How does a small helical protein grip a surface whose nonpolar patches are hemmed in by charges? That is the problem posed by this site on a DsrE/DsrF-like family protein from Deinococcus, where proline, valine and alanine lie among several acidic side chains and an arginine.

Target: MPSLKIAVVIFEDIKRDSGRVYRALITAEELIEAGEDVTVVFDGSGTESLAAVLDPDSRLHTLFERIRPHVRGACKHCARSHRVADVTEAAGIALLSEYKQHASLPALVREGYTVLTF

Starting binder, a 93-residue minibinder: GGEEEEKEKEEKEMMEKMRKNFRLLMKMLRHKLKQSNDEKTKKALKQRMMAFIKWLIKKAIEFADSKEVVRLAIELIKKTIAFYIRVLILGEN

A model of the two together, with the target as the first chain:
């Protein structure tokens, strides 16, 4: 049934450009609603965006919650350096450390995902 | 000296994180329950509470030689379970 296999990788910091984070989330939602195979990864400064949207006070919280079942995880090293690893893990979101404590983007390509970065 | 002072700072920082993450969890649970109280929502909230408990257990193990960290982790586990039973199982409050 799914004809696309898409990884949405979010690098953008919501504090720097909340619109780009929004575009990532609604792109994921559009693909999910179309029945495609979608996975979402928060990487780099995007790990701070994840921590922000976990809070109900974020304008993007409700949208994030709709796509949350498709979140693969957040880069472990990046979440640690941005000081959000504990809140991320406590919320039940996996910390990915497939390559030198980082999420592996090449692994997504090997699994057959087309990678869209935000 | 300096090593014991650094250990005490790490313990206090972890306890602060535990309390902060507990407050965030409670804020999210109350917010979500006000929006919806259907069974899908309650199931998702149960999963969030279990993830928090798992995280507390992991940290209690990492800080096993600190009586204060372990005691706080146990306290927060009990509060999270009490919330689950009272609100999501029994429908109180």
């Amino acid at each position: 049934m799914p004809s696309l296999k898409i990884a949405v990788v979010i690098f953008e910091d919501i504090k720097r450009d909340s619109g780009r984070v929004y575009r990532a989330l609604i792109t994921a939602e559009e693909l999910i609603e179309a029945g495609e195979d979608v996975t979402v990864v928060f990487d780099g400064s995007g790990t701070e965006s994840l921590a922000a949207v976990l809070d109900p006070d974020s304008r993007l919280h409700t949208l994030f919650e709709r796509i949350r079942p498709h979140v693969r995880g957040a880069c472990k090293h990046c979440a640690r350096s941005h000081r959000v690893a504990d809140v991320t893990e406590a919320a039940g979101i996996a910390l990915l450390s497939e390559y030198k404590q980082h999420a592996s983007l090449p692994a997504l390509v090997r699994e057959g995902y087309t990678v869209l970065t935000f | 000296g300096g090593e014991e002072e650094e250990k005490e700072k790490e313990e206090k920082e972890m306890m602060e994180k535990m309390r902060k993450n507990f407050r965030l969890l409670m804020k999210m649970l109350r917010h979500k329950l006000k929006q919806s109280n259907d069974e899908k929502t309650k199931k998702a909230l149960k999963q969030r509470m279990m993830a928090f408990i798992k995280w507390l257990i992991k940290k209690a193990i990492e800080f096993a030689d600190s009586k204060e960290v372990v005691r706080l982790a146990i306290e927060l586990i009990k509060k999270t379970i009490a919330f689950y039973i009272r609100v999501l199982i029994l429908g109180e409050n």

All structures and binding outcomes here are computed predictions, and none has been measured. Each design is built from, and compared with, the parent sequence, meaning the best one so far. Mutations are always in the binder.

## Design 1

Q: The binder's I74, on helix 3, has no lasting contact with the target. Is the target predicted to be bound less tightly after I74K?

A: No, about equally tightly. Lysine makes no lasting contact either, which probably explains the indifference. The parent sequence stays.

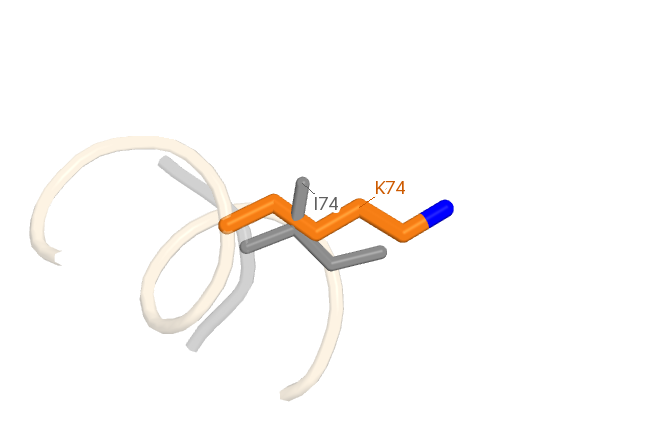
I74K, with the old side chain gray and the new one orange; target residues, blue in these close-ups, are too distant to appear. The close-ups each come from a single predicted structure, whose polar contacts are dashed; only those that persist from model to model count as bonds in the text.

## Design 2

Q: K27, on binder helix 1, forms salt bridges with the target's D55 and D57 and rests against its P56. What is the predicted effect of K27M on binding?

A: Strongly negative, so it is dropped. The binder can no longer be placed reliably. Methionine has similar reach but no charge, suggesting that this acidic loop needs a positive partner.

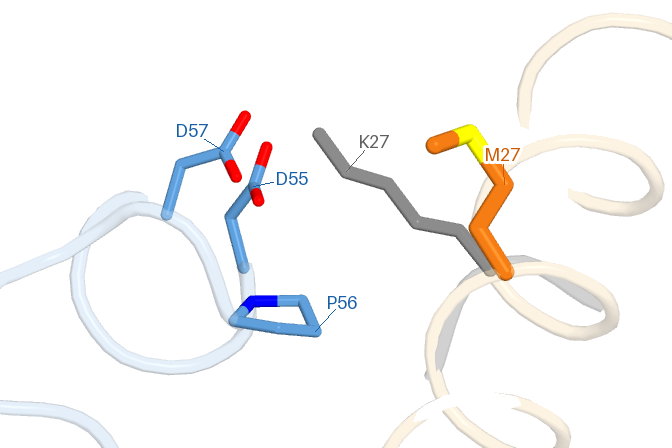
K27M overlaid on the parent pose, beside target D55, P56 and D57.

## Design 3

Q: Q35, on binder helix 1, grazes the target's T62. For predicted binding, is Q35H an upgrade or a downgrade?

A: Neither; a sideways move, and it is not kept. Histidine finds no consistent partner, so the original touch was probably worth little.

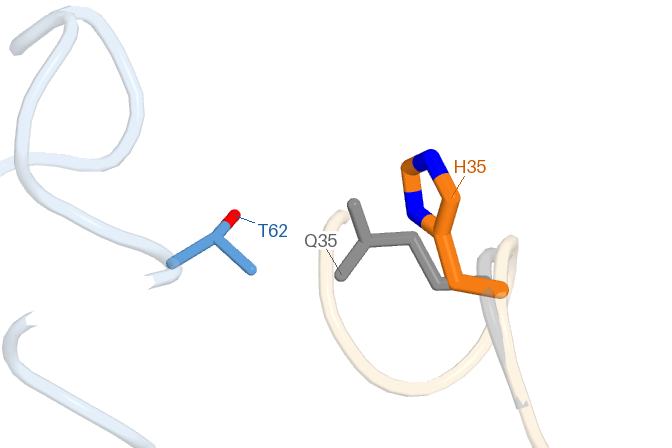
Q35H near target T62.

## Design 4

Q: K27 pairs with the target's D55 and D57, K32 pairs with its E65, Q35 skims its T62, and F52 makes a backbone-to-backbone hydrogen bond with its A90. Is the K27E, K32E, Q35E, F52H variant a poorer predicted binder than the parent sequence?

A: Yes, far poorer, and it is discarded. No trustworthy arrangement of the complex emerges. Glutamates facing the target's acids probably turn attraction into repulsion, though no single mutation can be blamed.

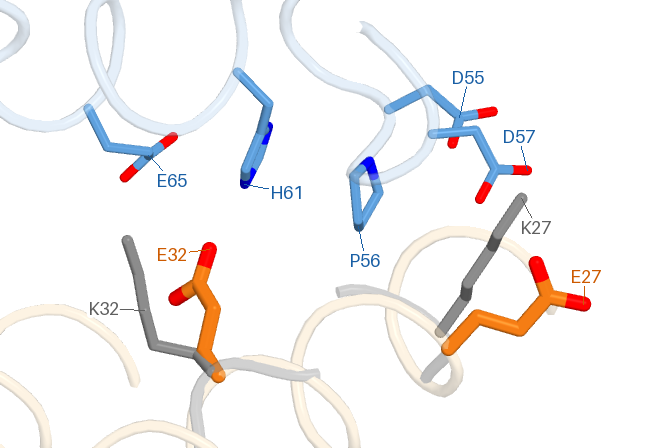
K27E and K32E overlaid on the parent pose, with target D55, P56, D57, H61 and E65.

## Design 5

Q: N21, on binder helix 1, lies against the target's V87 and A90. Is the target expected to be bound less tightly after N21E?

A: Yes, much less tightly, so asparagine stays. The binder's placement becomes uncertain. A carboxylate is likely costly to bury against nonpolar residues, especially near the target's acidic D86.

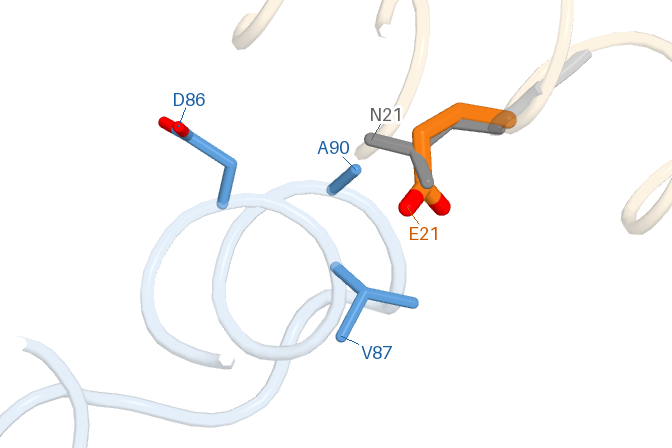
N21E overlaid on the parent pose, beside target D86, V87 and A90.

## Design 6

Q: H31 leans on the target's P56, while K32, K58 and K59 form salt bridges with its E65, E89 and D86, respectively. What is the computed effect on binding of H31L, K32S, K58R and K59L together?

A: Strongly negative, and none is kept. L31 still meets the target's P56 and R58 still pairs with its E89, but S32 and L59 lose their partners. Those missing salt bridges are the likeliest cause, though neither is tested alone.

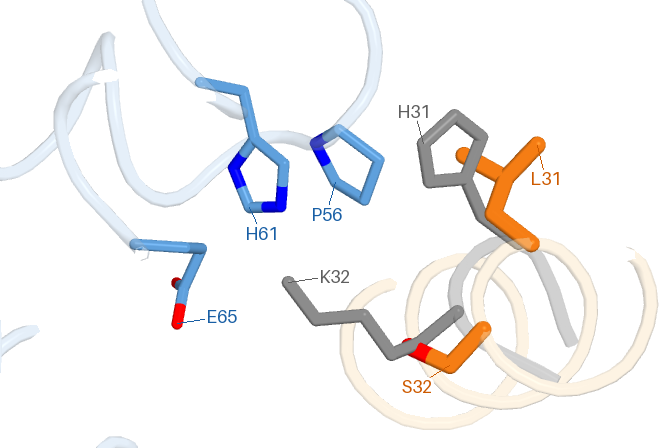
H31L and K32S with target P56, H61 and E65.

## Design 7

Q: W55, on binder helix 2, lies across the target's D86, E89 and A90. For predicted binding, is W55F an upgrade or a downgrade?

A: A large downgrade, so tryptophan stays. Phenylalanine touches the same residues, so the contacts do not explain it. Tryptophan's broader ring, or the NH it can offer an acid, may matter.

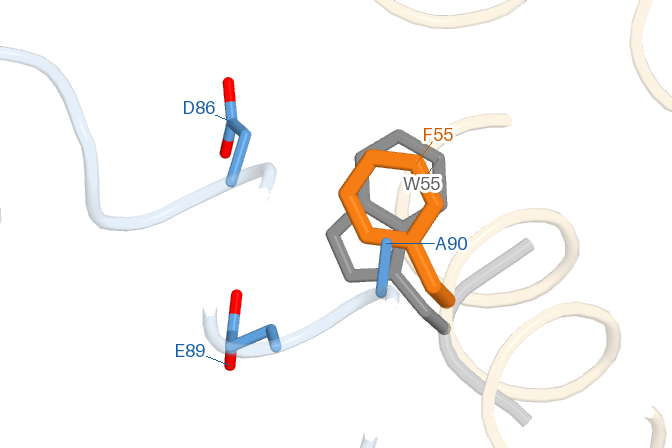
W55F against target D86, E89 and A90.

## Design 8

Q: R48, on binder helix 2, forms a salt bridge with the target's E65 but also presses against its like-charged R68. Is the R48D variant a poorer predicted binder than the parent sequence?

A: No, it is a better one, and becomes the parent sequence. D48 pairs with the target's R68, plausibly turning repulsion into attraction. The binder's K32 still serves the target's E65, though it now sits near R68 too.

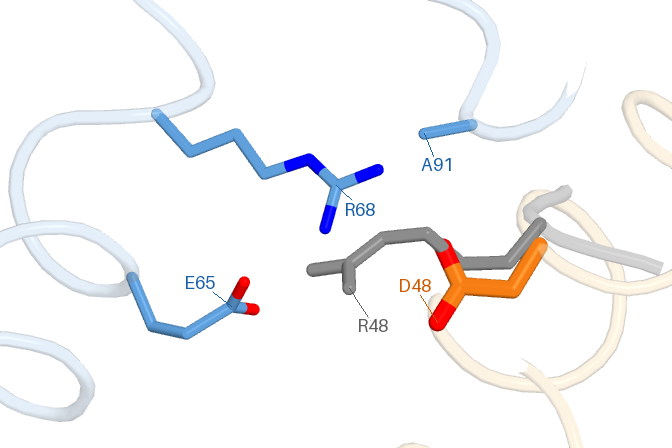
R48D with target E65, R68 and A91.

## Design 9

Q: K17 pairs with the target's D86, K27 with its D55 and D57, K32 with its E65, and K58 with its E89. Is the target predicted to be bound less tightly after K17Q, K27R, K32D and K58F?

A: Yes, much less tightly, and the set is dropped. The modelled complex is too uncertain to read contacts from. Removing or reversing several positive charges probably spoils the match to this acidic surface; K27R, which preserves charge, cannot be judged separately.

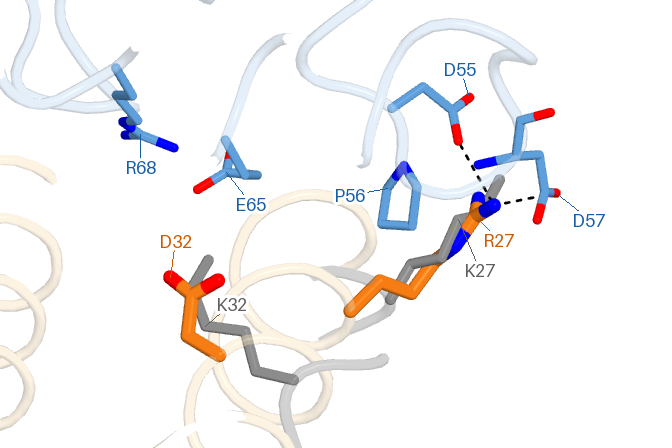
K27R and K32D with target D55, P56, D57, E65 and R68.

## Design 10

Q: L88, on binder helix 3, does not engage the target. What is the predicted effect of L88I on binding?

A: Neutral. Isoleucine also stays clear of the target, and a similar side chain away from the interface presumably changes little. The parent sequence stands.

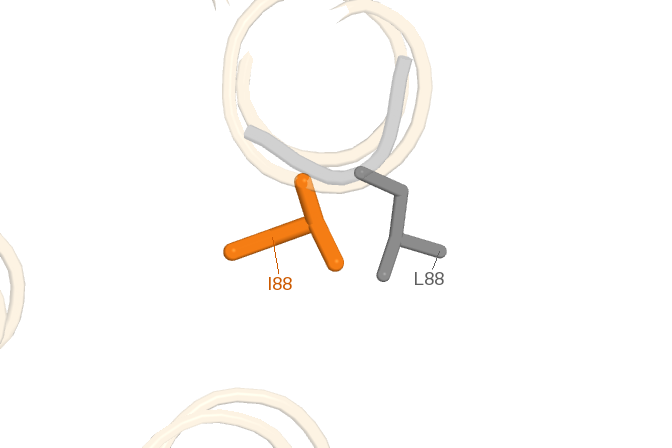
L88I, with no target residue close enough to draw.

## Design 11

Q: The binder's D48 pairs with the target's R68. For predicted binding, is D48K an upgrade or a downgrade?

A: A large downgrade, so aspartate stays. K48 pairs with the target's E65 and crowds its R68, much as arginine did, but the binder's K32 now loses its own bridge to E65. The lysine seems to restore repulsion while competing for a neighbor's partner.

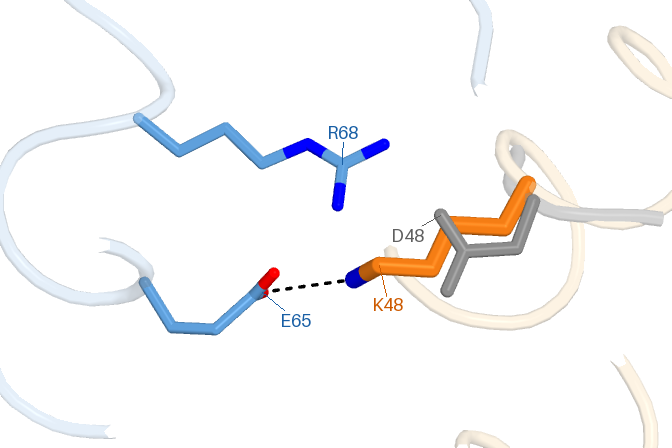
D48K with target E65 and R68.

## Design 12

Q: N21 meets the target's V87 and A90, K32 pairs with its E65, and A51 brushes its E89 to G92. W55 covers the target's D86, E89 and A90, and in this parent also hydrogen-bonds to D86. Is the N21I, K32H, A51F, W55H variant a poorer predicted binder?

A: Yes, poorer, and it is not kept. I21 contacts the target's D86 and V87, F51 its A91 and G92, and H32 and H55 hydrogen-bond to its H61 and E89, respectively. These gains apparently fail to repay the loss of K32's salt bridge, the large indole ring and F52's backbone hydrogen bond.

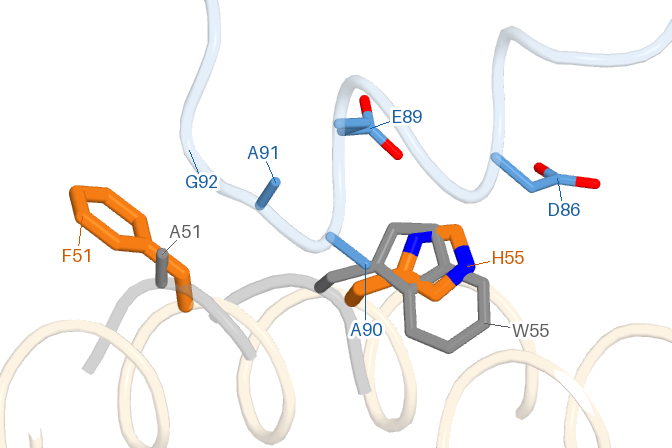
W55H and A51F with target D86, E89, A90, A91 and G92.

## Design 13

Q: L24 and K27 engage the target's loop around D55, while A51 and W55 face its stretch from D86 to G92. Is the target expected to be bound less tightly after L24A, K27G, A51G and W55N?

A: Yes, far less tightly, so all are dropped. No dependable binding position is found. Shrinking side chains probably weakens both patches at once, and glycines may also loosen the binder's helices.

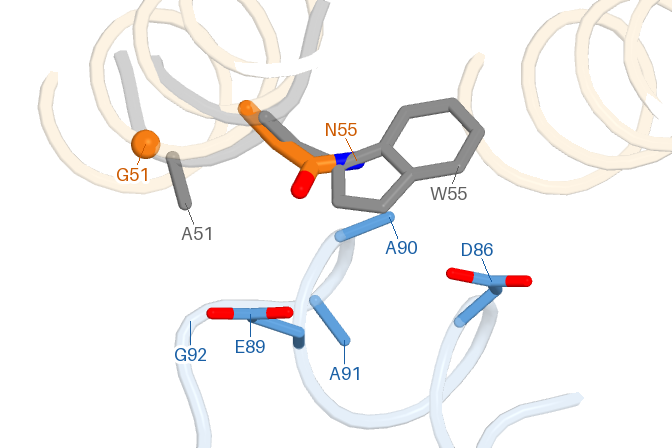
W55N and A51G overlaid on the parent pose, with target D86, E89, A90, A91 and G92.

## Design 14

Q: N21 meets the target's V87 and A90, M28 rests on its P56, K43 has no regular partner, and A51 skims its E89 to G92. What is the computed effect on binding of N21A, M28S, K43E and A51V?

A: Strongly negative, and the parent sequence stays. A21, S28 and V51 touch the target only lightly, and E43 has no partner. The binder's L24 gains contact with the target's L54, but D48's salt bridge and F52's backbone hydrogen bond vanish. The fit may be disturbed as a whole, with no one mutation clearly responsible.

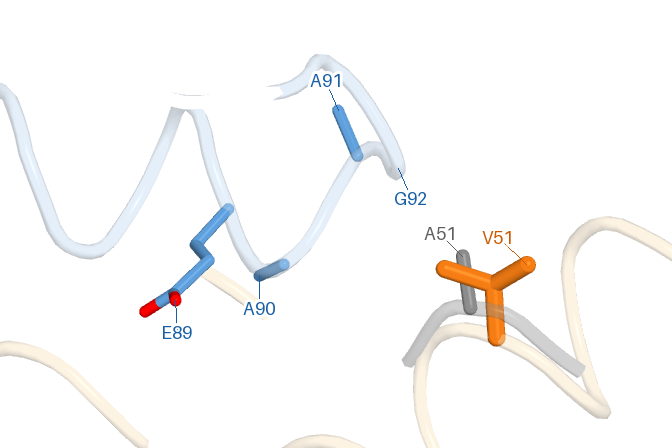
A51V beside target E89, A90, A91 and G92.

## Design 15

Q: M28 rests on the target's P56 and D48 pairs with its R68, while the binder's A64, in a loop, and I74 make no lasting contact. For predicted binding, is the M28S, D48R, A64K, I74K variant an upgrade or a downgrade?

A: An upgrade, and all four mutations enter the parent sequence. S28 lightly touches the target's L54, P56, H61 and E65, and R48 again pairs with E65 beside R68. The binder's K32 moves clear of R68, and its F52 trades the backbone hydrogen bond for packing against the target's A90. Neither new lysine engages the target.

The contacts do not readily explain the gain, since reversing a helpful mutation is part of it. A smaller residue 28 might let the helices settle differently, or added positive charge might suit the acidic site, but no mutation can take the credit alone.

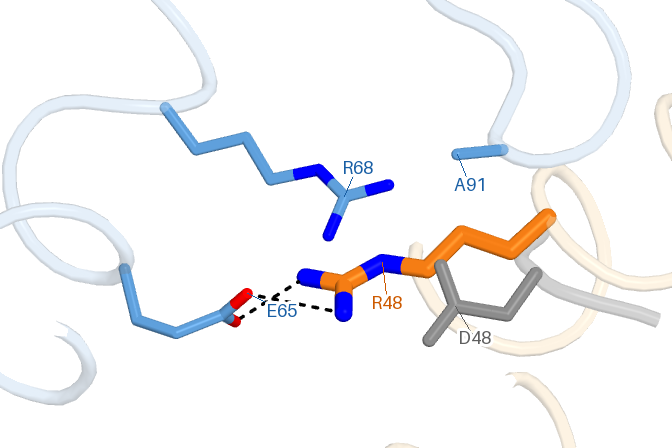
D48R with target E65, R68 and A91.

## Design 16

Q: K17 and K59 pair with the target's D86, S28 grazes its surface around P56, and F52 lies against its A90. Is the K17R, S28N, F52G, K59R variant a poorer predicted binder than the parent sequence?

A: Yes, poorer, and it is set aside. R17 keeps its salt bridge, while N28 and G52 hydrogen-bond to the target's backbone at L54 and A90, respectively. However, R59 and W55 lose their polar links to the target's D86. That, with the missing phenyl ring, may outweigh the new bonds.

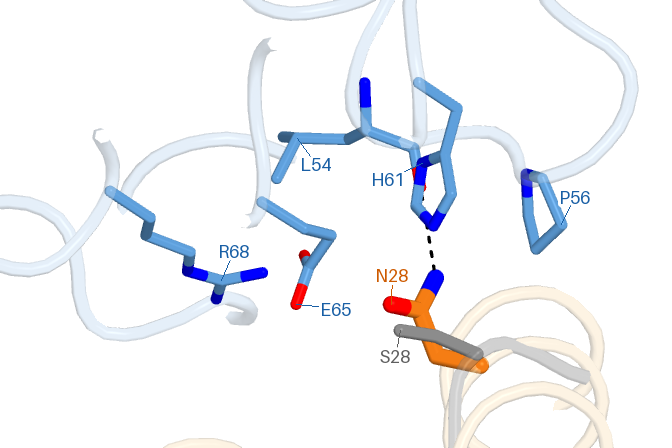
S28N with target L54, P56, H61, E65 and R68.

## Design 17

Q: S28 skims the target near P56, K32 pairs with its E65, F52 meets its A90, and W55 covers its D86, E89 and A90. Is the target predicted to be bound less tightly after S28I, K32E, F52V and W55F?

A: Yes, much less tightly, and none is kept. The binder shifts: I28 meets the target's L54, E32 and V52 make only glancing contacts, and F55 retains just D86. The binder's K17 leaves D86 for the target's R83. Charge reversal and reduced aromatic bulk probably both contribute; W55F was already harmful alone.

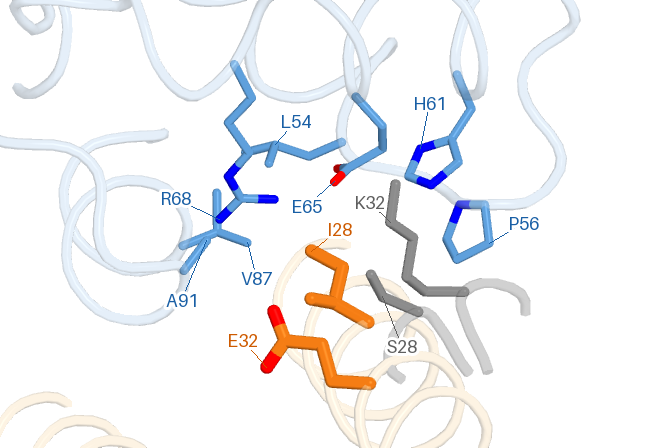
S28I and K32E with target L54, P56, H61, E65, R68, V87 and A91.

## Design 18

Q: M50, on binder helix 2, has no consistent target partner. What is the predicted effect of M50I on binding?

A: Neutral. Isoleucine finds no partner either, so this position probably contributes little directly. The parent sequence is unchanged.

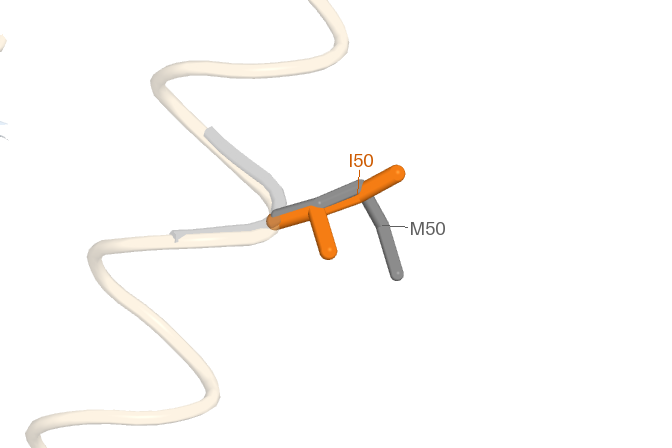
M50I, with no target residue within drawing range.

## Design 19

Q: K17, on binder helix 1, lies against the target's D86 and forms a salt bridge with it. For predicted binding, is K17S an upgrade or a downgrade?

A: Neither; a sideways move, and lysine stays. Serine only grazes the target's D86, and the binder's W55 loses its hydrogen bond there. These links seem dispensable, perhaps because the binder's K59 still pairs with that acid.

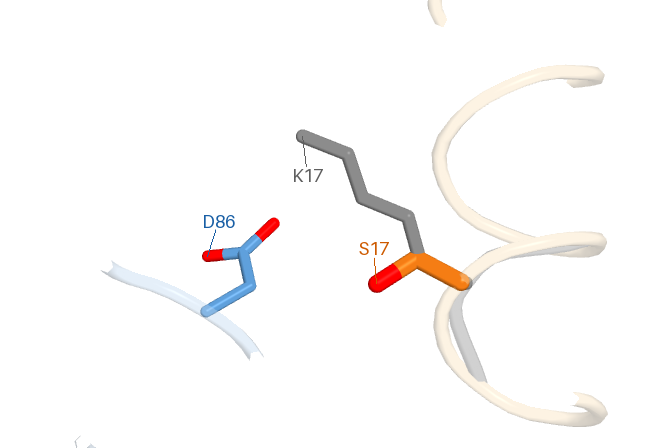
K17S beside target D86.

## What this target wants

The best design overall is design 15, which has a confidently modelled interface and is predicted to bind better than the start. With position 48 back to arginine, its net mutations are M28S, A64K and I74K.

Final binder: GGEEEEKEKEEKEMMEKMRKNFRLLMKSLRHKLKQSNDEKTKKALKQRMMAFIKWLIKKAIEFKDSKEVVRLAKELIKKTIAFYIRVLILGEN

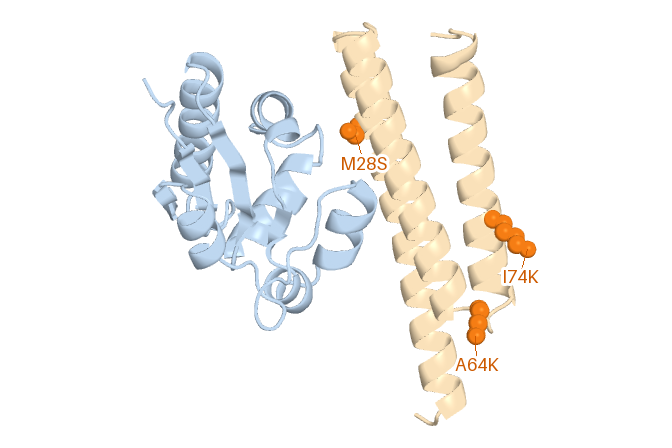
The final complex, with the target pale blue, the binder pale orange and side chains that differ from the start as orange spheres.

The predictions favor positive charge facing the target's acids, most clearly the binder's K27 at the D55 and D57 loop. They also favor a broad tryptophan at binder position 55, over the target's D86, E89 and A90, and a neutral residue such as asparagine at 21, against its V87 and A90. K32, K58 and K59 supply further salt bridges, and L24, H31 and F52 add packing, though these are tested only in combinations.

Binder position 48 depends on context: aspartate beats arginine in a direct swap, yet arginine appears in the best design, alongside a small serine at 28. Positions 17, 35, 50, 74 and 88 tolerate the single mutations tried. The predictions argue against removing the charge at 27, placing an acid at 21, shrinking the ring at 55 or putting lysine at 48.